Designing a minibinder against an ABC transporter ATPase

This site on an ABC transporter ATPase from Cytophagales poses a mixed chemical problem. Aromatic and aliphatic side chains lie among acidic and basic ones, and loops expose polar backbone groups. A binder must cover the greasy patches without stranding a charge or an unpaired hydrogen-bonding group.

Target sequence: MYLEFEDIAAHARIWIYQSDRKFTQEEVSWIKDRLKAFCEQWNTHGALMPTSFEIKFDQVIILSVDESNLGASGCSIDSSVKTLREIEQKLGVNLIDQGKVGFLASEDTLAVNSVFGIKESVQSGLVNPETLVLNPLVKEKADLENKWLIPAKESWLNKYFEN

The starting minibinder, 79 residues long: QLDMSGLSPEKRRQLRQLERFIEEYVDQDVDEEFKVLMNQARGLMPGISDEFIEEFTRQAKRRYRRRRRRERRRRREEQ

Predicted structure:
Amino acid sequence: MYLEFEDIAAHARIWIYQSDRKFTQEEVSWIKDRLKAFCEQWNTHGALMPTSFEIKFDQVIILSVDESNLGASGCSIDSSVKTLREIEQKLGVNLIDQGKVGFLASEDTLAVNSVFGIKESVQSGLVNPETLVLNPLVKEKADLENKWLIPAKESWLNKYFEN
Amino acid sequence: QLDMSGLSPEKRRQLRQLERFIEEYVDQDVDEEFKVLMNQARGLMPGISDEFIEEFTRQAKRRYRRRRRRERRRRREEQ
């Protein structure tokens, strides 16, 4: 059962997938259509769940499930990952691979680095203590308001600024 | 002994990717980076325990270290 992202519950569980590149506007439209169709039929053991998606910065896909009545199963999550693999193959992007760190290079421009390569962006000054980074630890829709984009000094990246 | 039975193709793919990261970076000072990586992997592998992932990581490190010892021995024998 598809809901608009603004309408799904604040405690809804989320999964966040960072693309290795920005989507074009045509690609965003295609992704929205594909994810809406998936959310309409997304189920746990054959029962429909209240679900949604969002696209941020034309580069980040957020999937969401309201687990108030029924929890997503391992099979439910596997089906969502299968859908994301389809998007990867269609667009030639990387969405699912582990080890990505996103930060705002400007107000509306997201840069996505390898978690093992972010040190070079810090050393060059592209990432400084005030740079907003995407917090990988957020779990619920409500976290997106105040806990998702945080200063690098308040994140695990703080180790690169300490002496 | 790790029980791999019943793991979905996606969970197996996630574990293989984790092992590749371990092999590439285990000799570097990247402990915080591994914590971020493992948290992302857990989100993609529901129902897999922290203990399973920790043991998987330990076994991957052992396999890598054995391979490195064999490589060093072989290079000395060639000199």
């Amino acid at each position: 059962m598809y809901l608009e992202f603004e309408d799904i519950a604040a405690h809804a569980r989320i999964w966040i997938y960072q693309s290795d590149r920005k989507f074009t506007q045509e690609e965003v439209s295609w992704i929205k259509d594909r994810l809406k169709a998936f959310c309409e039929q997304w189920n746990t053991h054959g029962a429909l769940m209240p679900t949604s998606f969002e696209i941020k910065f034309d580069q980040v896909i957020i999937l969401s499930v309201d687990e108030s009545n029924l929890g997503a199963s391992g099979c439910s999550i596997d089906s969502s990952v299968k859908t994301l693999r389809e998007i990867e193959q269609k667009l030639g992007v990387n969405l699912i691979d582990q080890g990505k760190v996103g930060f705002l290079a400007s107000e509306d421009t997201l840069a996505v680095n390898s978690v093992f390569g972010i040190k070079e962006s810090v050393q060059s000054g592209l990432v400084n203590p005030e740079t907003l980074v995407l917090n990988p630890l957020v779990k619920e829709k409500a976290d997106l308001e105040n806990k998702w984009l945080i200063p690098a000094k308040e994140s695990w990246l703080n180790k690169y600024f300490e002496n | 002994q790790l029980d791999m039975s019943g793991l979905s193709p996606e969970k197996r793919r996630q574990l293989r990717q984790l092992e590749r990261f371990i092999e590439e970076y285990v000799d570097q000072d990247v402990d915080e980076e591994f914590k971020v990586l493992m948290n992302q992997a857990r989100g993609l592998m529901p129902g897999i325990s922290d203990e399973f992932i920790e043991e998987f990581t330990r076994q991957a490190k052992r396999r890598y270290r054995r391979r490195r010892r064999r490589e060093r021995r072989r290079r000395r024998e060639e000199q």

Every structure and every effect on binding described here is computed, not measured. Mutations are always in the binder, and each mutant is built from and compared with the best design so far, initially the starting one.

What does L18S+E33Y, one mutation in each of the first two helices, do? Result: The mutant comes out far behind in the prediction, with no reliable pose. Binder Leu18 only grazes the target, but Glu33 forms a salt bridge with target Lys159, hydrogen-bonds to Tyr160 and lies against Val115, Phe116 and Trp156. Losing that charge is a plausible cause, although serine could also destabilize the first helix.

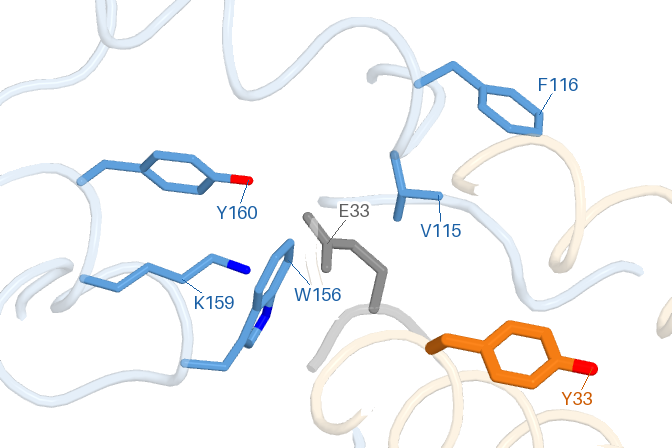
E33Y is shown with target Val115, Phe116, Trp156, Lys159 and Tyr160, the old side chain in gray, the new in orange and target residues in blue. Only one of the repeated predictions is pictured each time, with dashes for its possible hydrogen bonds; the discussion ignores those that don't recur across predictions.

How does Q17K+V36L, in the same two helices, fare? Result: It is predicted to diminish binding, and its placement is uncertain. Binder Gln17 hydrogen-bonds to target Asp97 and the Gln98 backbone, while Val36 nestles against target Val115, Pro136 and Trp156. Lysine may not reproduce those bonds, or leucine may crowd the patch.

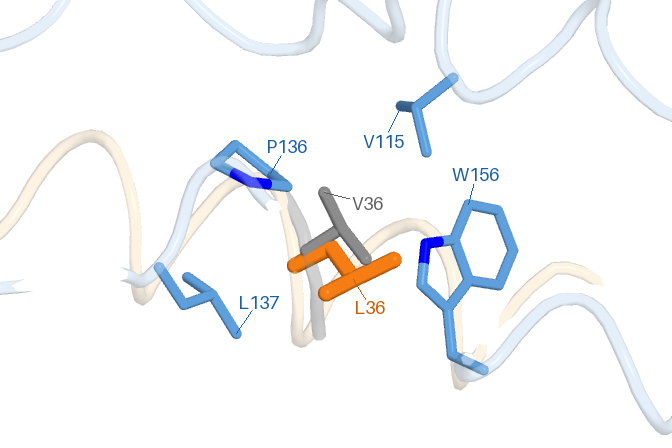
V36L is shown with target Val115, Pro136, Leu137 and Trp156.

What happens with Q14K+N39G, which replaces an amide on each helix? Result: The modelled interaction gets much weaker, and no convincing complex emerges. In the starting design, binder Gln14 hydrogen-bonds to target Gln98, and Asn39 bonds to the target's Pro136 backbone and touches Leu137. Glycine gives up that side chain and tends to loosen helices, but lysine may contribute too.

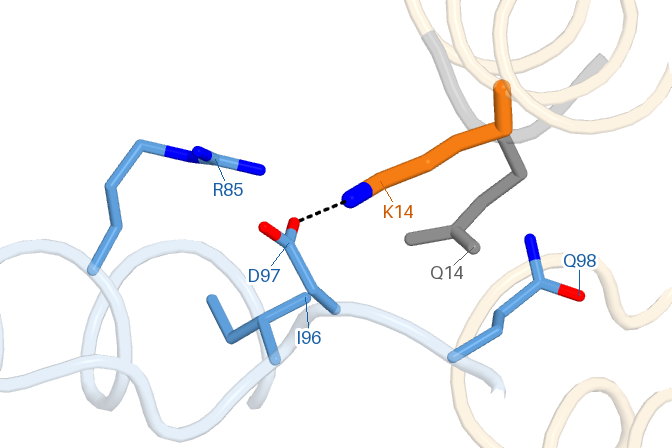
Q14K is shown with target Arg85, Ile96, Asp97 and Gln98.

What follows from E32D+E33A, shortening two neighbors in the second helix? Result: The modelled interface deteriorates sharply, leaving no dependable pose. Binder Glu32 normally rests on target Trp156 and Lys159, and aspartate has less reach. Alanine cannot make Glu33's salt bridge or hydrogen bond. Both mutants lacking Glu33 fare badly, which suggests it matters, though neither changes it alone.

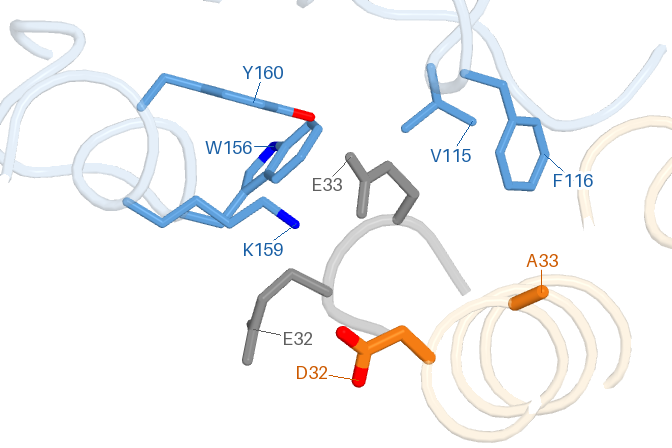
E32D+E33A, laid onto the earlier design's pose, is shown with target Val115, Phe116, Trp156, Lys159 and Tyr160.

What does L44N, late in the second helix, change? Result: Predicted binding stays about level, and the mutation is not kept. Binder Leu44 leans on target Tyr17, whereas asparagine only brushes Trp15, Ile16 and Gln98. Binder Gln40 gains contact with target Pro136, while Gln14 and Gln17 lose hydrogen bonds to target Gln98. Leucine itself seems dispensable here.

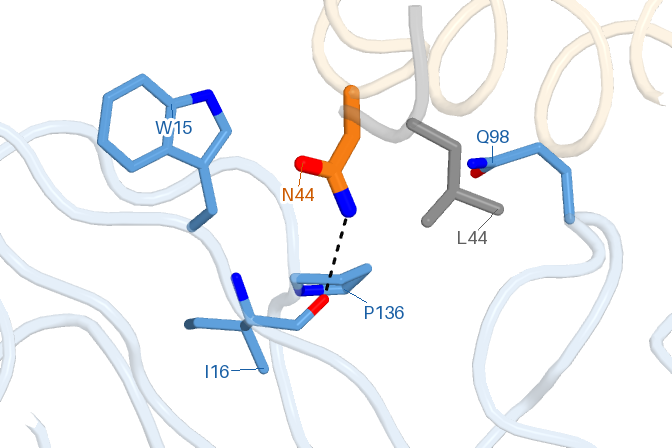
L44N, with the old binder laid onto the new pose, is shown with target Trp15, Ile16, Gln98 and Pro136.

How does N39D+L44F, both in the second helix, compare? Result: The modelled interaction is essentially unchanged, so the starting design stays. Binder Phe44 spreads across target Trp15, Tyr17 and Gln98. Binder Asp39 still touches target Leu137 but cannot donate a hydrogen bond to the Pro136 backbone, and Gln14 again loses its bonds. Gains and losses may cancel.

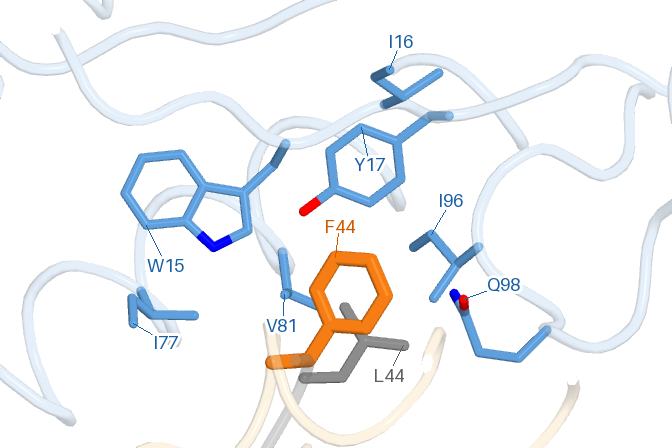
L44F is shown with target Trp15, Ile16, Tyr17, Ile77, Val81, Ile96 and Gln98.

What about Q14E+L37A, one mutation on each helix? Result: This pair is predicted to diminish binding greatly, and its pose is unresolved. Binder Leu37 covers target Gln98 and Phe116, so alanine could leave a hollow. Glutamate also puts a charge where binder Gln14 bonds to target Gln98, and the two effects cannot be separated.

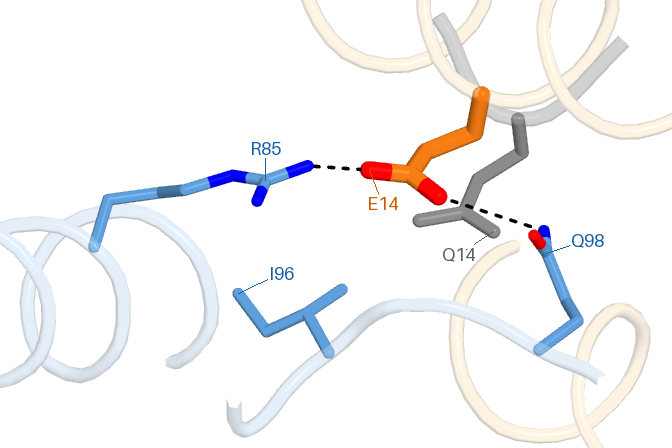
Q14E is shown with target Arg85, Ile96 and Gln98.

What is the effect of G43R+E78S, in the second and third helices? Result: The modelled interface improves, and both mutations are carried forward. Binder Gly43 scarcely meets target Trp15. Arg43 bonds to Trp15 through its own backbone and also hydrogen-bonds to the target backbone at Pro136 and Val138, as suits a long side chain rich in donors. Binder position 78 makes no lasting contact before or after, so arginine is the likelier contributor, though it is not tested alone.

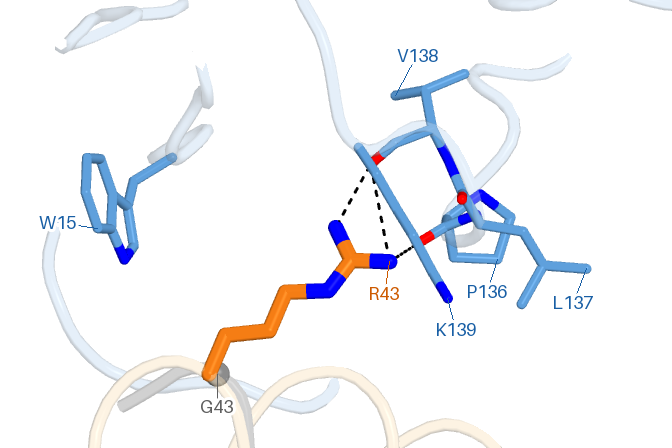
G43R is shown with target Trp15, Pro136, Leu137, Val138 and Lys139.

Where does Q14E+R43I, spanning the first two helices, leave this design? Result: It falls far behind in the prediction. Binder Ile43 touches target Trp15 but makes none of arginine's hydrogen bonds. Binder Glu14 gains a bond to target Gln98 and a salt bridge with Arg85, while Glu10 loses its own bridge to that arginine. The two acids may compete, and the lost bonds at position 43 probably hurt too.

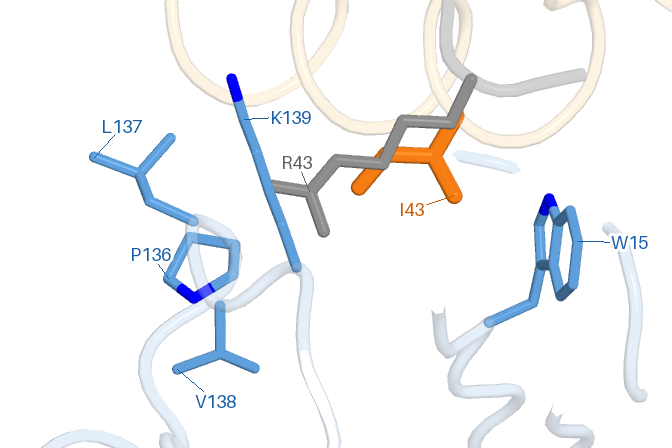
R43I is shown with target Trp15, Pro136, Leu137, Val138 and Lys139.

What does F21Y, adding a hydroxyl in the first helix, do? Result: It is predicted to boost binding and joins the best design so far. Either ring lies against target Phe116, and the hydroxyl shows no new hydrogen bond. Binder Asn39 regains contact with target Leu137, but the contacts do not clearly explain the gain.

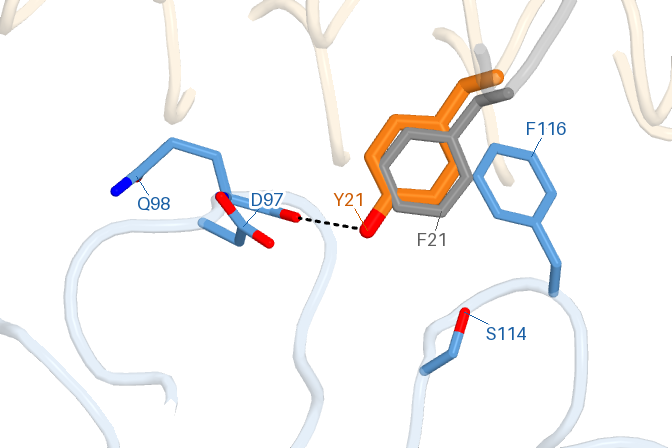
F21Y is shown with target Asp97, Gln98, Ser114 and Phe116.

How does Q14F+L44V, enlarging one helical side chain and shrinking another, perform? Result: The modelled interaction gets stronger, and both mutations are kept. Binder Gln14 by now only skims the target, whereas Phe14 rests on target Gln98. Binder Val44 retains leucine's contacts with target Tyr17 and Gln98. Binder Glu10 and Arg13 now reach target Ile96, and Arg13 gains a salt bridge with Glu88, although Ser8 loses its bond to target Asp78. The pair may seat the first helix better.

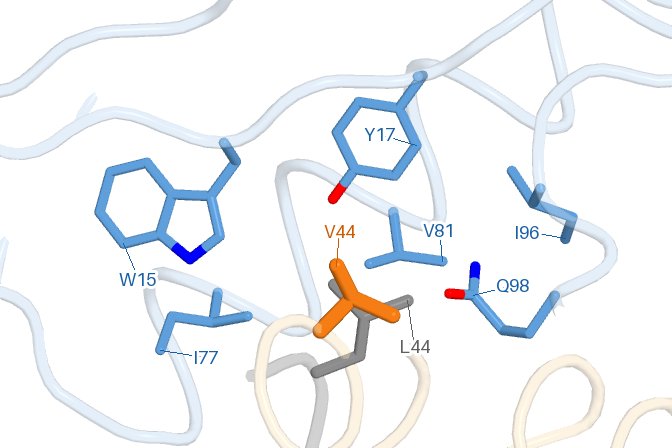
L44V is shown with target Trp15, Tyr17, Ile77, Val81, Ile96 and Gln98.

What comes of V30Y+A41I, adding bulk in a loop and the second helix? Result: The mutant comes out behind in the prediction. Binder position 30 still meets target Phe116, and position 41 still meets Gln98. Elsewhere, binder Glu10 leaves target Ile96 and approaches the like-charged Asp78, and Pro46 loses target Gly74. The extra volume may nudge the binder without finding new partners.

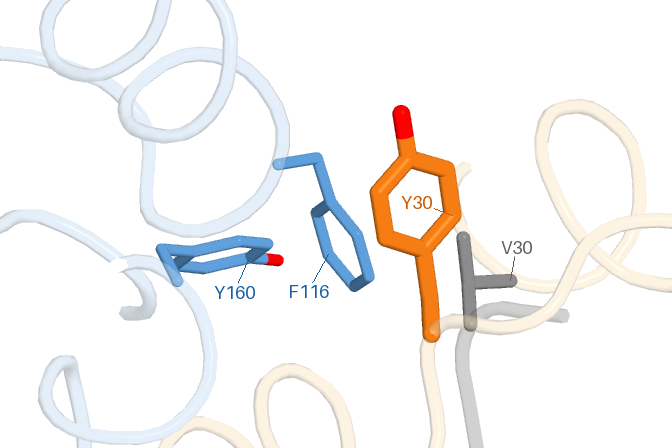
V30Y is shown with target Phe116 and Tyr160.

What happens with R13K+Q40R, one mutation in each interface helix? Result: The modelled interface deteriorates markedly, and the binder shifts. Binder Arg13 forms salt bridges with target Glu88 and Asp97 and lies on Ile96, but Lys13 holds no stable contact. Binder Gln40 hydrogen-bonds to the target backbone at Gly99 and Lys100, while Arg40 bonds to the Pro136 backbone instead. Either change could move the pose.

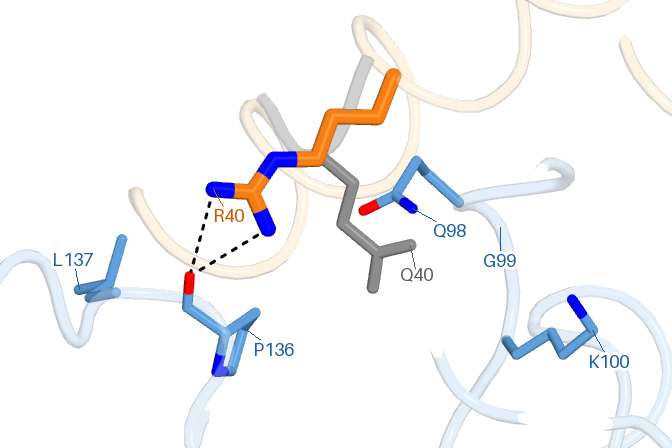
Q40R is shown with target Gln98, Gly99, Lys100, Pro136 and Leu137.

What does R13K do on its own? Result: The modelled interaction gets far weaker. Binder Lys13 keeps the bridge to target Glu88 and stays near the like-charged Arg85, but loses Asp97 and Ile96. Binder Phe14 and Gln17 also lose contacts with target Gln98. Charge alone seems insufficient: arginine's broad, flat guanidinium group can probably span both acids as lysine cannot.

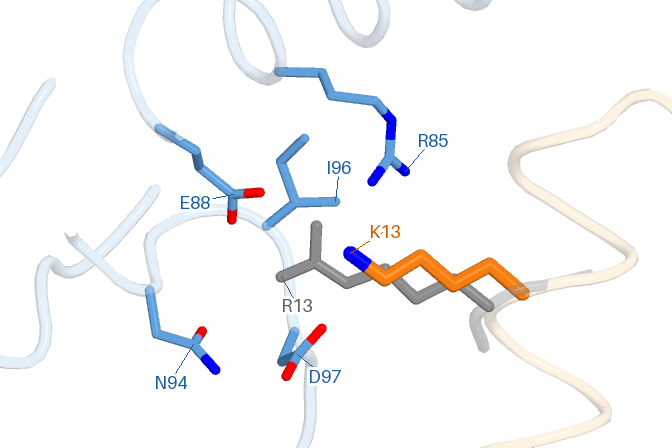
R13K is shown with target Arg85, Glu88, Asn94, Ile96 and Asp97.

How does E32F, early in the second helix, turn out? Result: It is predicted to diminish binding substantially. Binder Glu32 touches target Trp156, and phenylalanine adds Pro136 and Leu137. However, binder Glu10 loses its packing against target Val81, Arg85 and Ile96. The local gain may come at the expense of the first helix's fit.

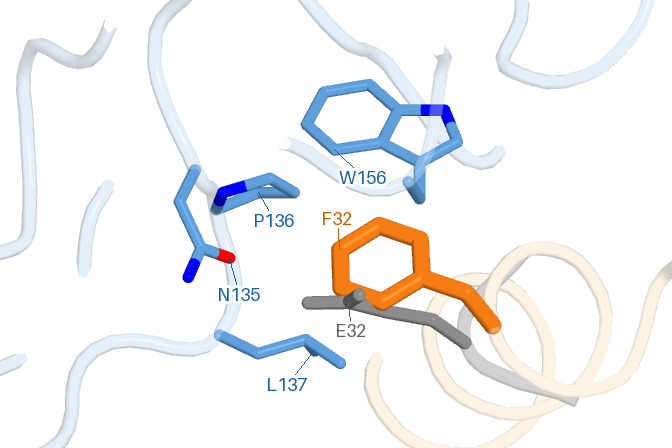
E32F, with the old binder laid onto the new pose, is shown with target Asn135, Pro136, Leu137 and Trp156.

And E32M, a flexible side chain at the same position? Result: The modelled interface deteriorates, though less than with phenylalanine. Binder Met32 lies against target Trp156 and Lys159, but Glu10 and Arg13 lose target Ile96, and Phe14 loses Gln98. Both replacements remove an acid near target Lys159, which may matter, although Glu32 shows no salt bridge.

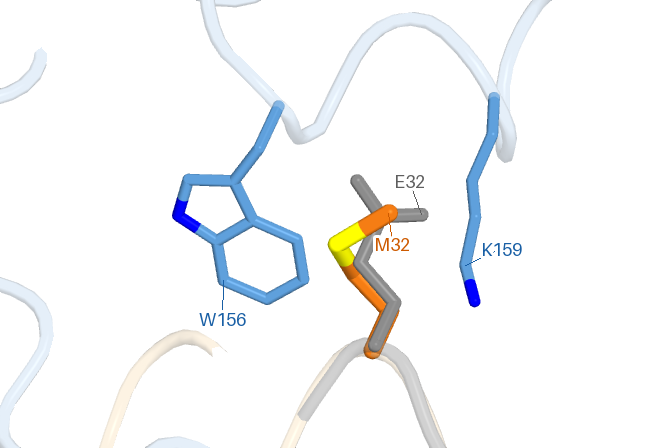
E32M is shown with target Trp156 and Lys159.

What does Q40R, in the second helix, do by itself? Result: It comes out behind in the prediction. Binder Arg40 keeps the bond to the target's Lys100 backbone and gains one to the Gln98 backbone, but gives up Gly99. Binder Tyr21 gains a bond to target Asp97, while Glu10 and Arg13 lose target Ile96. The shorter, neutral glutamine probably fits this loop with less disturbance.

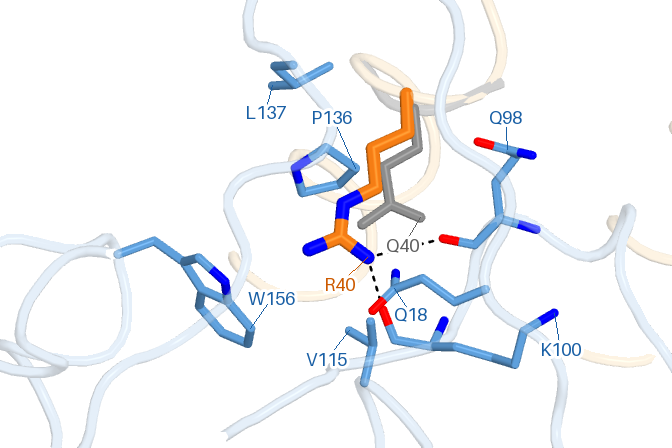
Q40R is shown with target Gln18, Gln98, Lys100, Val115, Pro136, Leu137 and Trp156.

The best design overall carries Q14F+F21Y+G43R+L44V+E78S. It comes out far ahead of the start in the prediction, with a confidently modelled interface.

Final sequence: QLDMSGLSPEKRRFLRQLERYIEEYVDQDVDEEFKVLMNQARRVMPGISDEFIEEFTRQAKRRYRRRRRRERRRRRESQ

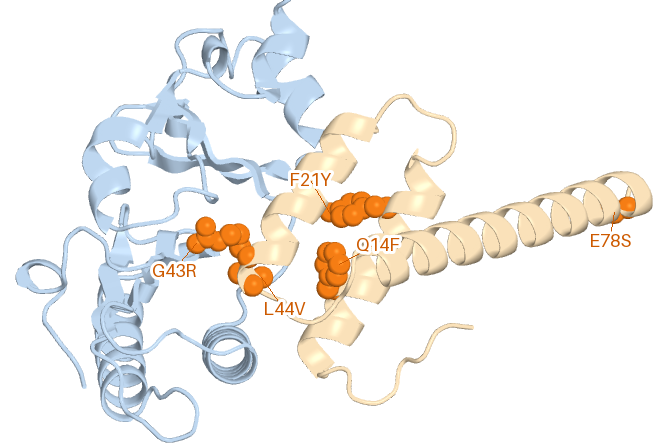
The whole final complex is shown with the target pale blue, the binder pale orange and side chains that differ from the start as orange spheres.

On the binder's first helix, the predictions favor Arg13 bridging target Glu88 and Asp97, alongside Glu10 paired with target Arg85. They favor Phe14 against target Gln98, tested only together with Val44, and Tyr21, which joins binder Tyr25, Val30 and Phe34 around target Phe116.

On the second helix, they favor Glu32 beside target Trp156, Gln40 bonding to the backbone of the target's Gly99 loop, and probably Glu33 paired with target Lys159. Binder Arg43 appears useful for reaching target backbone groups, which in the final model belong to Ile14 and Trp15. Binder position 44 accepts varied side chains.

The predictions disfavor lysine at binder position 13, arginine at 40 and phenylalanine or methionine at 32. Paired mutations also caution against glutamate at 14, trimming Leu37 and enlarging positions 30 and 41. Extra local contact is not favored when the first helix loses its hold around target Ile96.